Researcher: How does a small protein cover a broad hydrophobic surface while satisfying the polar and charged groups scattered across it? That is the problem posed by this site on a DNA-binding helix-turn-helix domain protein from Youngiibacter.

The target sequence is: MDAANRTGFGINNSDTYHGLRESELENLLEEVDPEGFIPMKCNATFIVSEDLRITHEEKKDIVRLPIIRDTRVNQKLSENTLLGCISKEARDRKKPITRRLNSGAIACAVPVFSAGYMKGIVVFFYTELNEDELVERIGEIADTTLNDAYLKSQGFDKTTLHSRDALAKDAPITLEEYEKFAIINAGEALKWNISKMARTLGIGRNTLYYKMKKYEIG

The starting minibinder, 68 residues long, is: MKKKYIFLAVKVDKNGNESIVLTKKVPGDIIGSDDDFFKDFLNFLNIFSLFSLLFKDDDEYIVKPFEI

Here is the predicted structure of the unmutated complex.
Amino acid sequence: MDAANRTGFGINNSDTYHGLRESELENLLEEVDPEGFIPMKCNATFIVSEDLRITHEEKKDIVRLPIIRDTRVNQKLSENTLLGCISKEARDRKKPITRRLNSGAIACAVPVFSAGYMKGIVVFFYTELNEDELVERIGEIADTTLNDAYLKSQGFDKTTLHSRDALAKDAPITLEEYEKFAIINAGEALKWNISKMARTLGIGRNTLYYKMKKYEIG
Amino acid sequence: MKKKYIFLAVKVDKNGNESIVLTKKVPGDIIGSDDDFFKDFLNFLNIFSLFSLLFKDDDEYIVKPFEI
């Protein structure tokens, strides 16, 4: 049984999106589609079912990820493991969940729904991110795929990010810069109330203080 | 006629209003099998997961492929 059938992420599980008017859909379809919508490099990918069972795994370079070394397809995950915990949280909160490990690795869980019910949770692991590659990838994607109004509401300007001169040259966008930007935006929105900022960012107060010192915010 | 697909990530706010966060048009003639479609969708989710590091809201997100 192939991965598409086992996971339900195959072509036959697509739905018709009902949240947009026909004219809005036509506008999306007229956007230039960038060639080389190339997958970002990651160290491992998992698909986890609603009942927390691994239905798909791909491990590429996991020497620095011992916590997923012995996982296998069909394994039922305990909520006490990292993979089980972030999968459950993504499922329950219906949003992406990101965790930074003590090693510096990043795990990101993305819930996927169809027809109002859970299809699965996709979890990506990264032990390092290439800043130049991320900046290039974001620039390509922002050209044709990101919603400008949404990005502006999050304090991110697709036009500035997409600017061929500013972004494509020597304007790096690192995970640290994304984090710094998120902290500044939270601070401005919450009038620098540390407790509210930490809650909004999903981190502890002491962690927030450390990051603000690290990034010279404040 | 060739079928067309789009990958969407949509934010749903507390009032039920939807905003498109990320899209990817997928021409049907490039998708020749379930495996190709599956891999392309995983690539889309990979990109979305990295952008989600900037999300500061507690809203819900719908991320899935759609047939057009």

Modeller: The binder lays a phenylalanine- and leucine-rich helix against the target's strands, with its own strands and loops making contacts around it. Every structure and effect on binding here is computed, not measured.

Researcher: Does N46D make the binder less effective in the predictions?

Modeller: Yes, less effective. N46, in the binder's helix, packs against the target's F124 and hydrogen-bonds to Y126 and the backbone of M40. Aspartate keeps the Y126 bond but loses the one to M40, and the pose shifts. Asparagine's amide can donate a hydrogen bond and a carboxylate cannot, which may be the difference. The starting design remains the parent sequence.

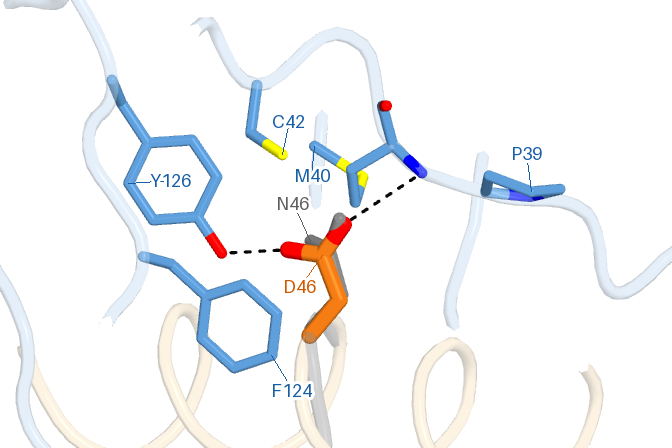
N46D near target M40, F124 and Y126, with the old binder laid onto the new pose; the old side chain is gray, the new one orange and target residues blue. In every panel, a dashed line is a polar contact in that particular model; a bond that most other predictions lack is treated as absent in the text.

Researcher: Tell me plainly whether T23S is predicted to help or harm binding.

Modeller: It helps greatly. T23, in the binder's second strand, rests against the target's L28, whereas serine only grazes L28, F37 and N147. Binder K25 gains a hydrogen bond to the backbone of target E31, and binder F51 trades target L146 for L151. Losing a methyl group may let the strand settle differently, though the contacts hardly explain so large a gain. This variant becomes the parent sequence.

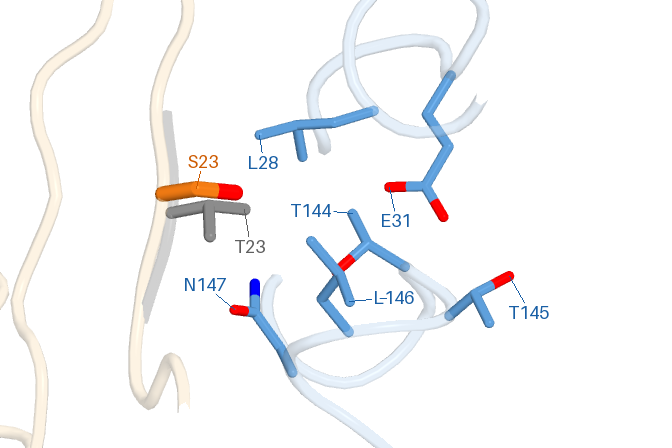
T23S with target L28, E31 and N147.

Researcher: True or false: relative to that parent, S52D+D58Y+D59E should favor binding.

Modeller: False; predicted binding falls sharply, and no reliable complex emerges. In the parent, helix residue S52 sits against target P96, while in the binder's loop D58 forms a salt bridge with target R93 and D59 brushes K95. The variant puts charge beside a proline ring and removes the bridging carboxylate, but the mutations' effects cannot be separated.

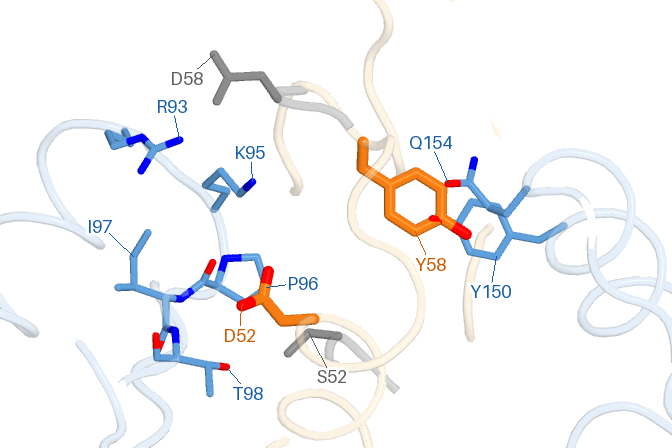
S52D and D58Y laid onto the parent's pose, near target R93, K95 and P96.

Researcher: Does P65K hurt predicted binding?

Modeller: Yes, severely, leaving the binder's placement uncertain. P65, in its third strand, lies against target S14. Proline restricts the backbone, so it may hold the adjoining residues in position along the target's loop in a way flexible lysine cannot.

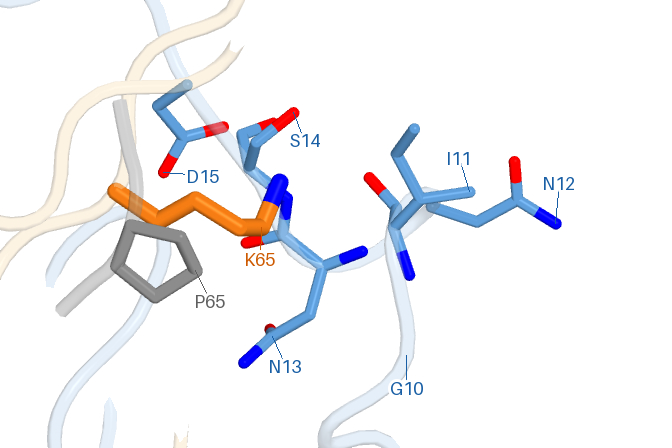
P65K laid onto the parent's pose, near target S14 and D15.

Researcher: With S23 in place, does N46D make the modelled binder less effective?

Modeller: Yes, far less, and now there is no dependable pose. The parent's N46 touches target P39 and F124 and still bonds to M40 and Y126. This again suggests that a neutral hydrogen-bond donor suits these surroundings better than a negative charge.

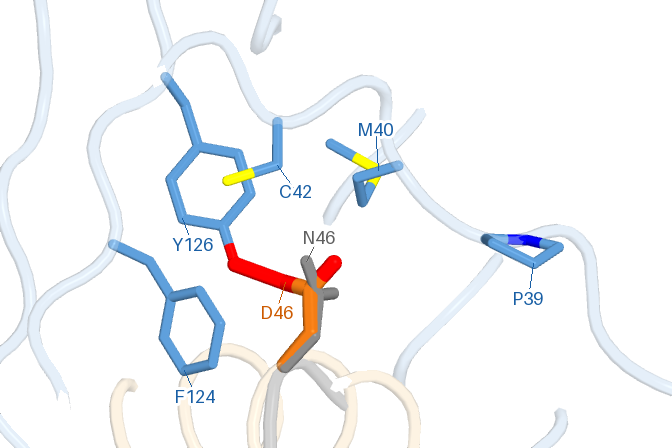
N46D among target P39, M40, F124 and Y126.

Researcher: Is L50P expected to help or harm binding?

Modeller: It harms it badly, with no trustworthy complex predicted. Binder L50 nestles among target M40, Y126, L129 and L134. Proline has less reach and lacks the backbone NH a helix needs, so it probably disrupts both packing and helix.

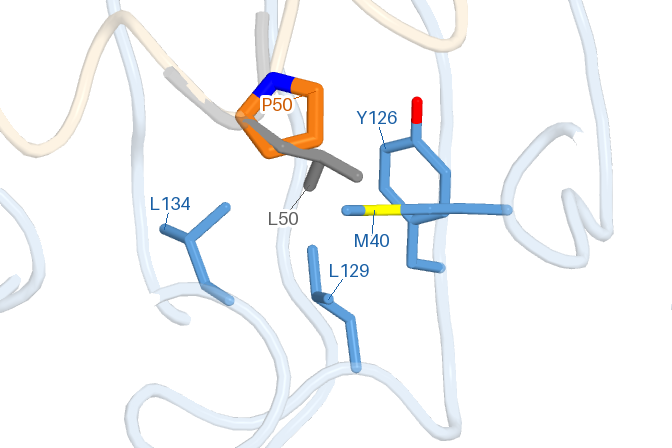
L50P with target M40, Y126, L129 and L134.

Researcher: True or false: F37L+N46D+L50I would improve predicted binding.

Modeller: False; it is far worse, and the pose is unresolved. Binder F37 loses the ring that covers target G10 and I11, and position 50 becomes branched next to the backbone. Since N46D alone does comparable damage, this says little about the other mutations.

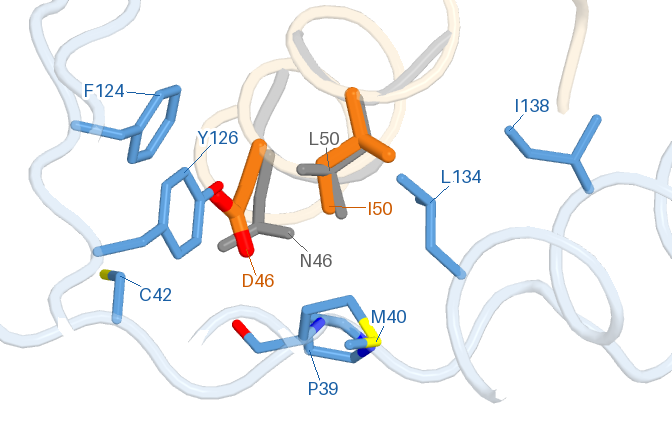
N46D and L50I laid onto the parent's pose, near target M40, F124, Y126 and L134.

Researcher: Does I6L+N46L+F55Y hurt binding in the model?

Modeller: Yes, heavily; no convincing pose remains. In the parent, I6 in the first strand meets target L28, and loop residue F55 touches target P96 and Y150. Leucine at 46 can make neither of asparagine's side-chain hydrogen bonds, which makes it a plausible cause, though it is not isolated.

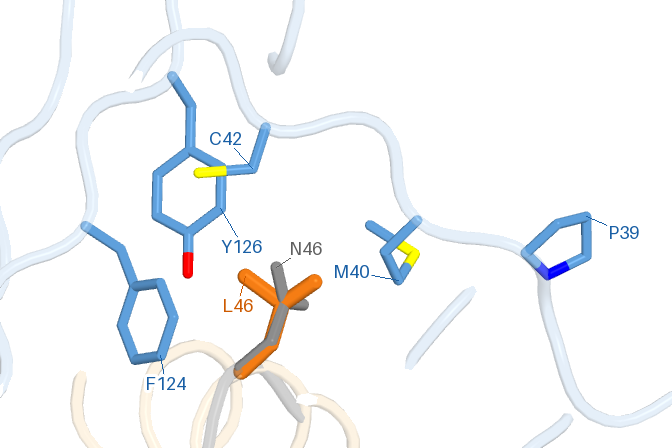
N46L with target M40, F124 and Y126.

Researcher: Does E60K leave the binder less effective, by prediction?

Modeller: Yes, much less. Either residue at this position in the third strand lies against target K94, so the contacts alone show no cause. Charge is the likely one: the target presents R93, K94 and K95 in a row, which should favor an acid over another lysine.

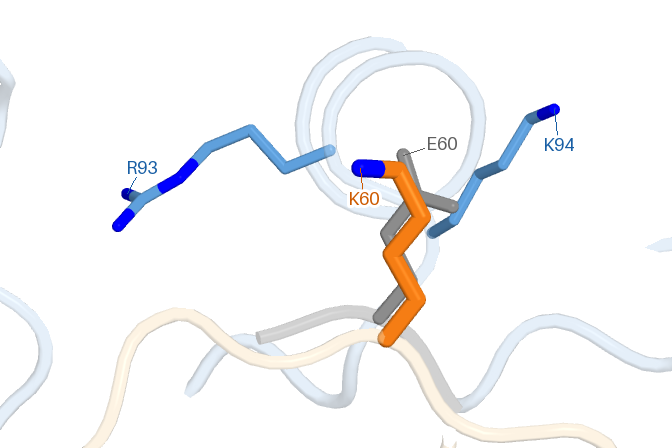
E60K beside target R93 and K94.

Researcher: Plainly, should S52I help or harm?

Modeller: It harms predicted binding greatly. Isoleucine still touches target P96, but neighboring binder F51 loses target I138, I141 and L151, despite gains earlier in the helix. Extra bulk may push this end of the helix out of place, and the S52D variant is also consistent with a need for a small, neutral residue.

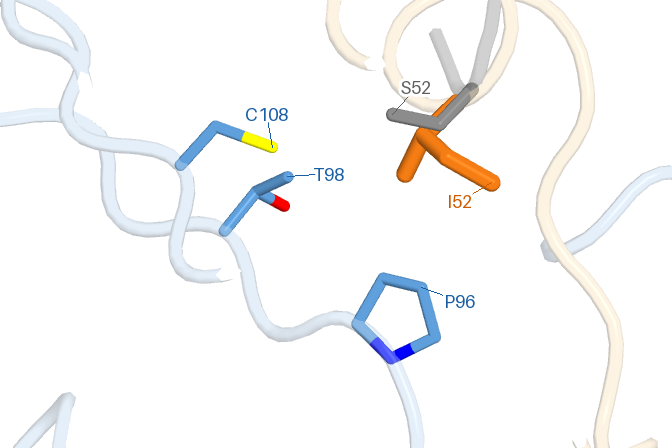
S52I near target P96, T98 and C108, with the old binder laid onto the new pose.

Researcher: True or false: G32K+L53I+K64Q is computed to favor binding.

Modeller: True, and it becomes the parent sequence. In the helix, L53 touched target T98 and made a backbone hydrogen bond with A168; isoleucine loses that bond but packs against T98, I106, C108 and L134. Binder Q64 keeps contact with target F113 while giving up lysine's salt bridge to D15, and loop position 32 has no lasting contact either way. Elsewhere, binder K4 gains a salt bridge to target E22, and binder E18 a hydrogen bond to target H18. The fuller packing at 53 is an attractive explanation, but the credit belongs to the set.

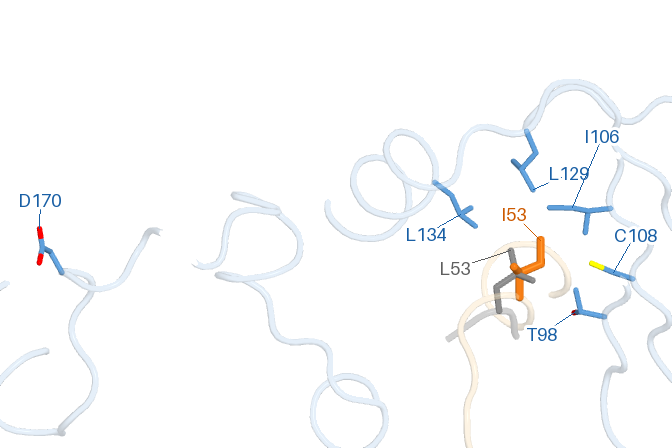
L53I among target T98, I106, C108 and L134.

Researcher: Does D59S hurt the new parent's predicted binding?

Modeller: Yes, considerably. Both side chains only skim target K95, so local contacts do not explain it. Removing an acid near that basic stretch may weaken longer-range attraction. The new links from binder K4 and E18 to target E22 and H18 also disappear.

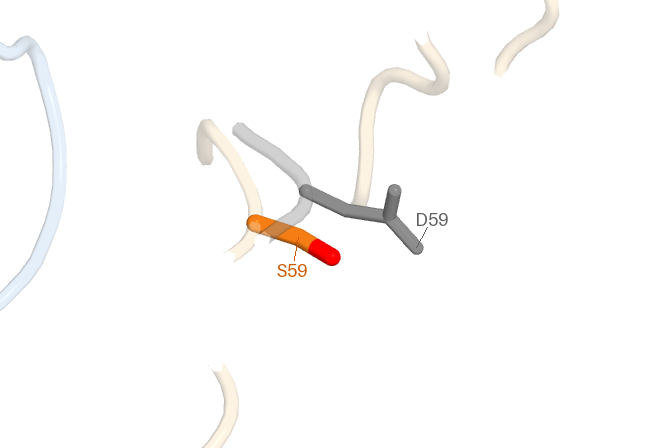
D59S, with no target residue close enough to draw.

Researcher: Is the binder predicted to be less effective with D35E+F37L+F66K?

Modeller: Yes, less effective. Binder D35 bonds to the backbone of target M1, while glutamate finds no steady partner. Binder F37 covers target F9, G10 and I11, but leucine reaches only I11. In the third strand, K66 keeps target T16 and Y17 but loses D15. The pose shifts, and the thinner contacts at each site could all contribute.

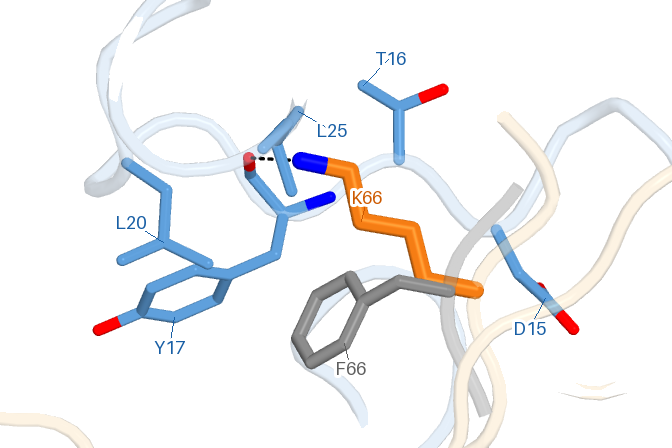
F66K beside target D15, T16 and Y17.

Researcher: Tell me whether K11R+I53K+Q64K helps or harms modelled binding.

Modeller: It does great harm, and the binder has no reliable placement. The parent's K11 rests on target Y150 and its Q64 on target F113. I suspect I53K most, since it introduces charge where isoleucine meets target I106, C108 and L134, but that remains an inference.

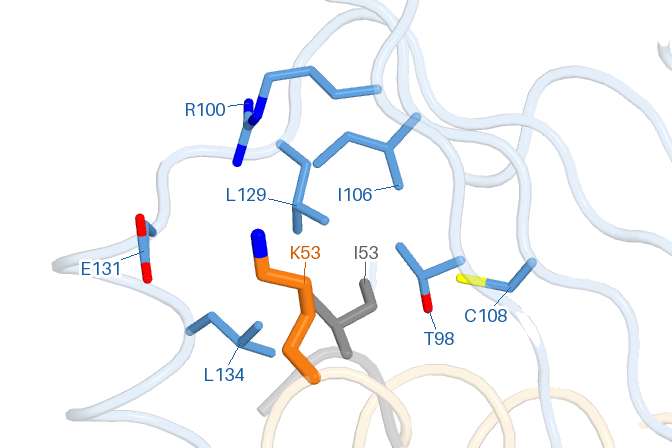
I53K laid onto the parent's pose, near target T98, I106, C108 and L134.

Researcher: True or false: K24Q would favor binding in the predictions.

Modeller: False; it strongly disfavors it. K24, in the second strand, has no persistent target contact, whereas glutamine reaches target P34 and F37. However, binder K4, E18 and I20 lose target E22, H18 and L29, respectively. A local gain may come at the cost of the fit elsewhere.

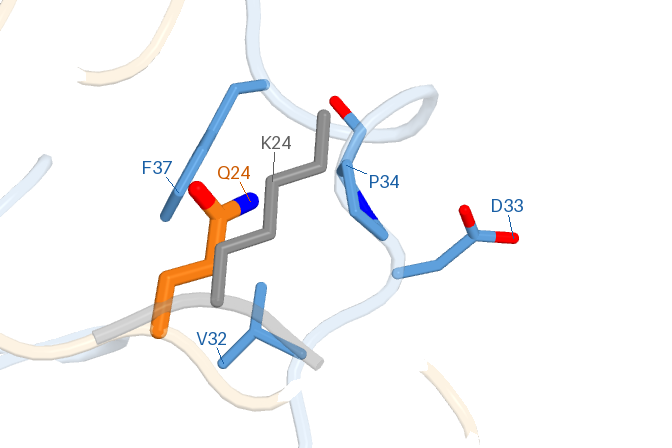
K24Q near target P34 and F37.

Researcher: Does K11R+K24F+K25E hurt expected binding?

Modeller: Yes, it hurts. Binder R11 retains target Y150 and F24 gains target F37, but E25 loses lysine's salt bridge to target E26. The pose shifts, and binder K4 and Y5 lose contacts too. Reversing charge beside an acidic stretch of the target is a plausible cost, though K24F may share the blame.

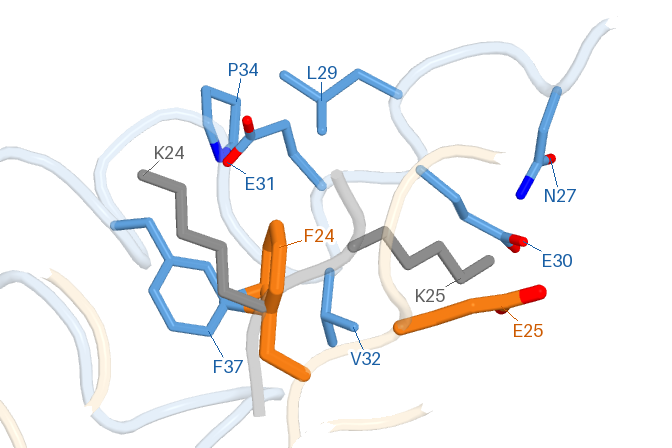
K24F and K25E near target E30, E31, P34 and F37.

Researcher: Does L22R+Q64K+I68V render the modelled binder less effective?

Modeller: Yes, far less. Binder position 22 goes from grazing target L146 to grazing T145. K64 touches target F113 without recovering the D15 salt bridge, and the binder's terminal valine meets target Y17 and L29 instead of E22 and L25. The links from binder K4 and E18 to target E22 and H18 vanish again, but no single mutation can be blamed.

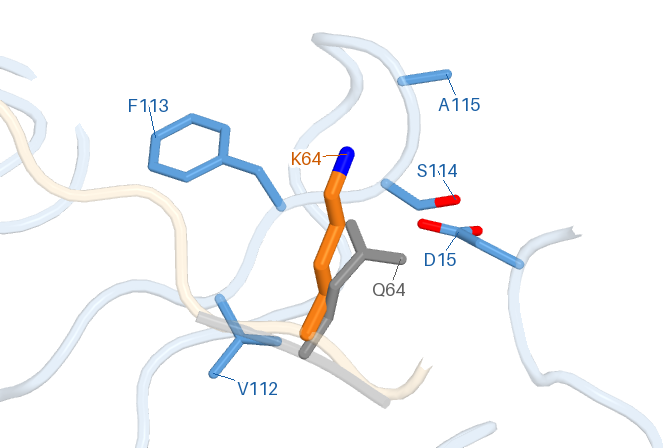
Q64K near target D15 and F113.

Researcher: Which design comes out best?

Modeller: The one carrying T23S+G32K+L53I+K64Q, which has a confidently modelled interface and far better predicted binding than the start.

Its sequence is: MKKKYIFLAVKVDKNGNESIVLSKKVPGDIIKSDDDFFKDFLNFLNIFSLFSILFKDDDEYIVQPFEI

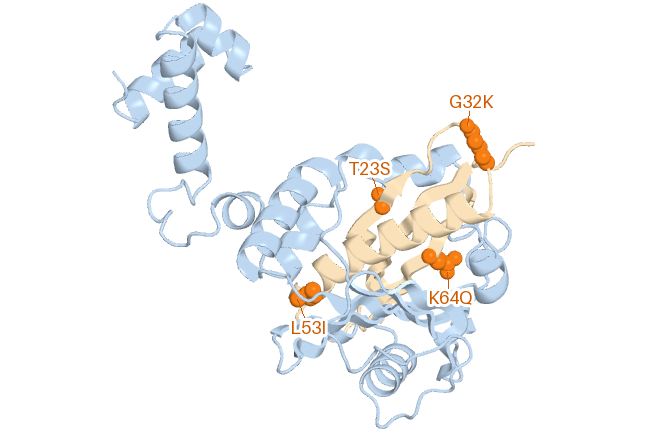
The final complex, with the target pale blue, the binder pale orange and side chains that differ from the start as orange spheres.

Researcher: What does this target want from a binder?

Modeller: The predictions favor a hydrophobic helix with precisely placed polar groups. Binder F37, F38 and F41 cover the region around target F9; L45 and F48 lie on the target's strands; and L50, F51, I53 and L54 extend the packing toward target L129, L134 and I138. Many of these are never varied, so their importance is inferred from contacts. Within that helix, binder N46 and S49 hydrogen-bond to target Y126, and small serine is favored at 52.

Around it, the predictions favor serine at binder position 23, lysine at 24, proline at 65 and acids at 58 to 60, toward the target's R93 to K95. Binder K4 and K25 complement target E22 and E26. Avoid charge at 46 and probably 53, proline at 50, bulk at 52 and lysine at 60, and judge any added contact by what it costs the rest of the interface.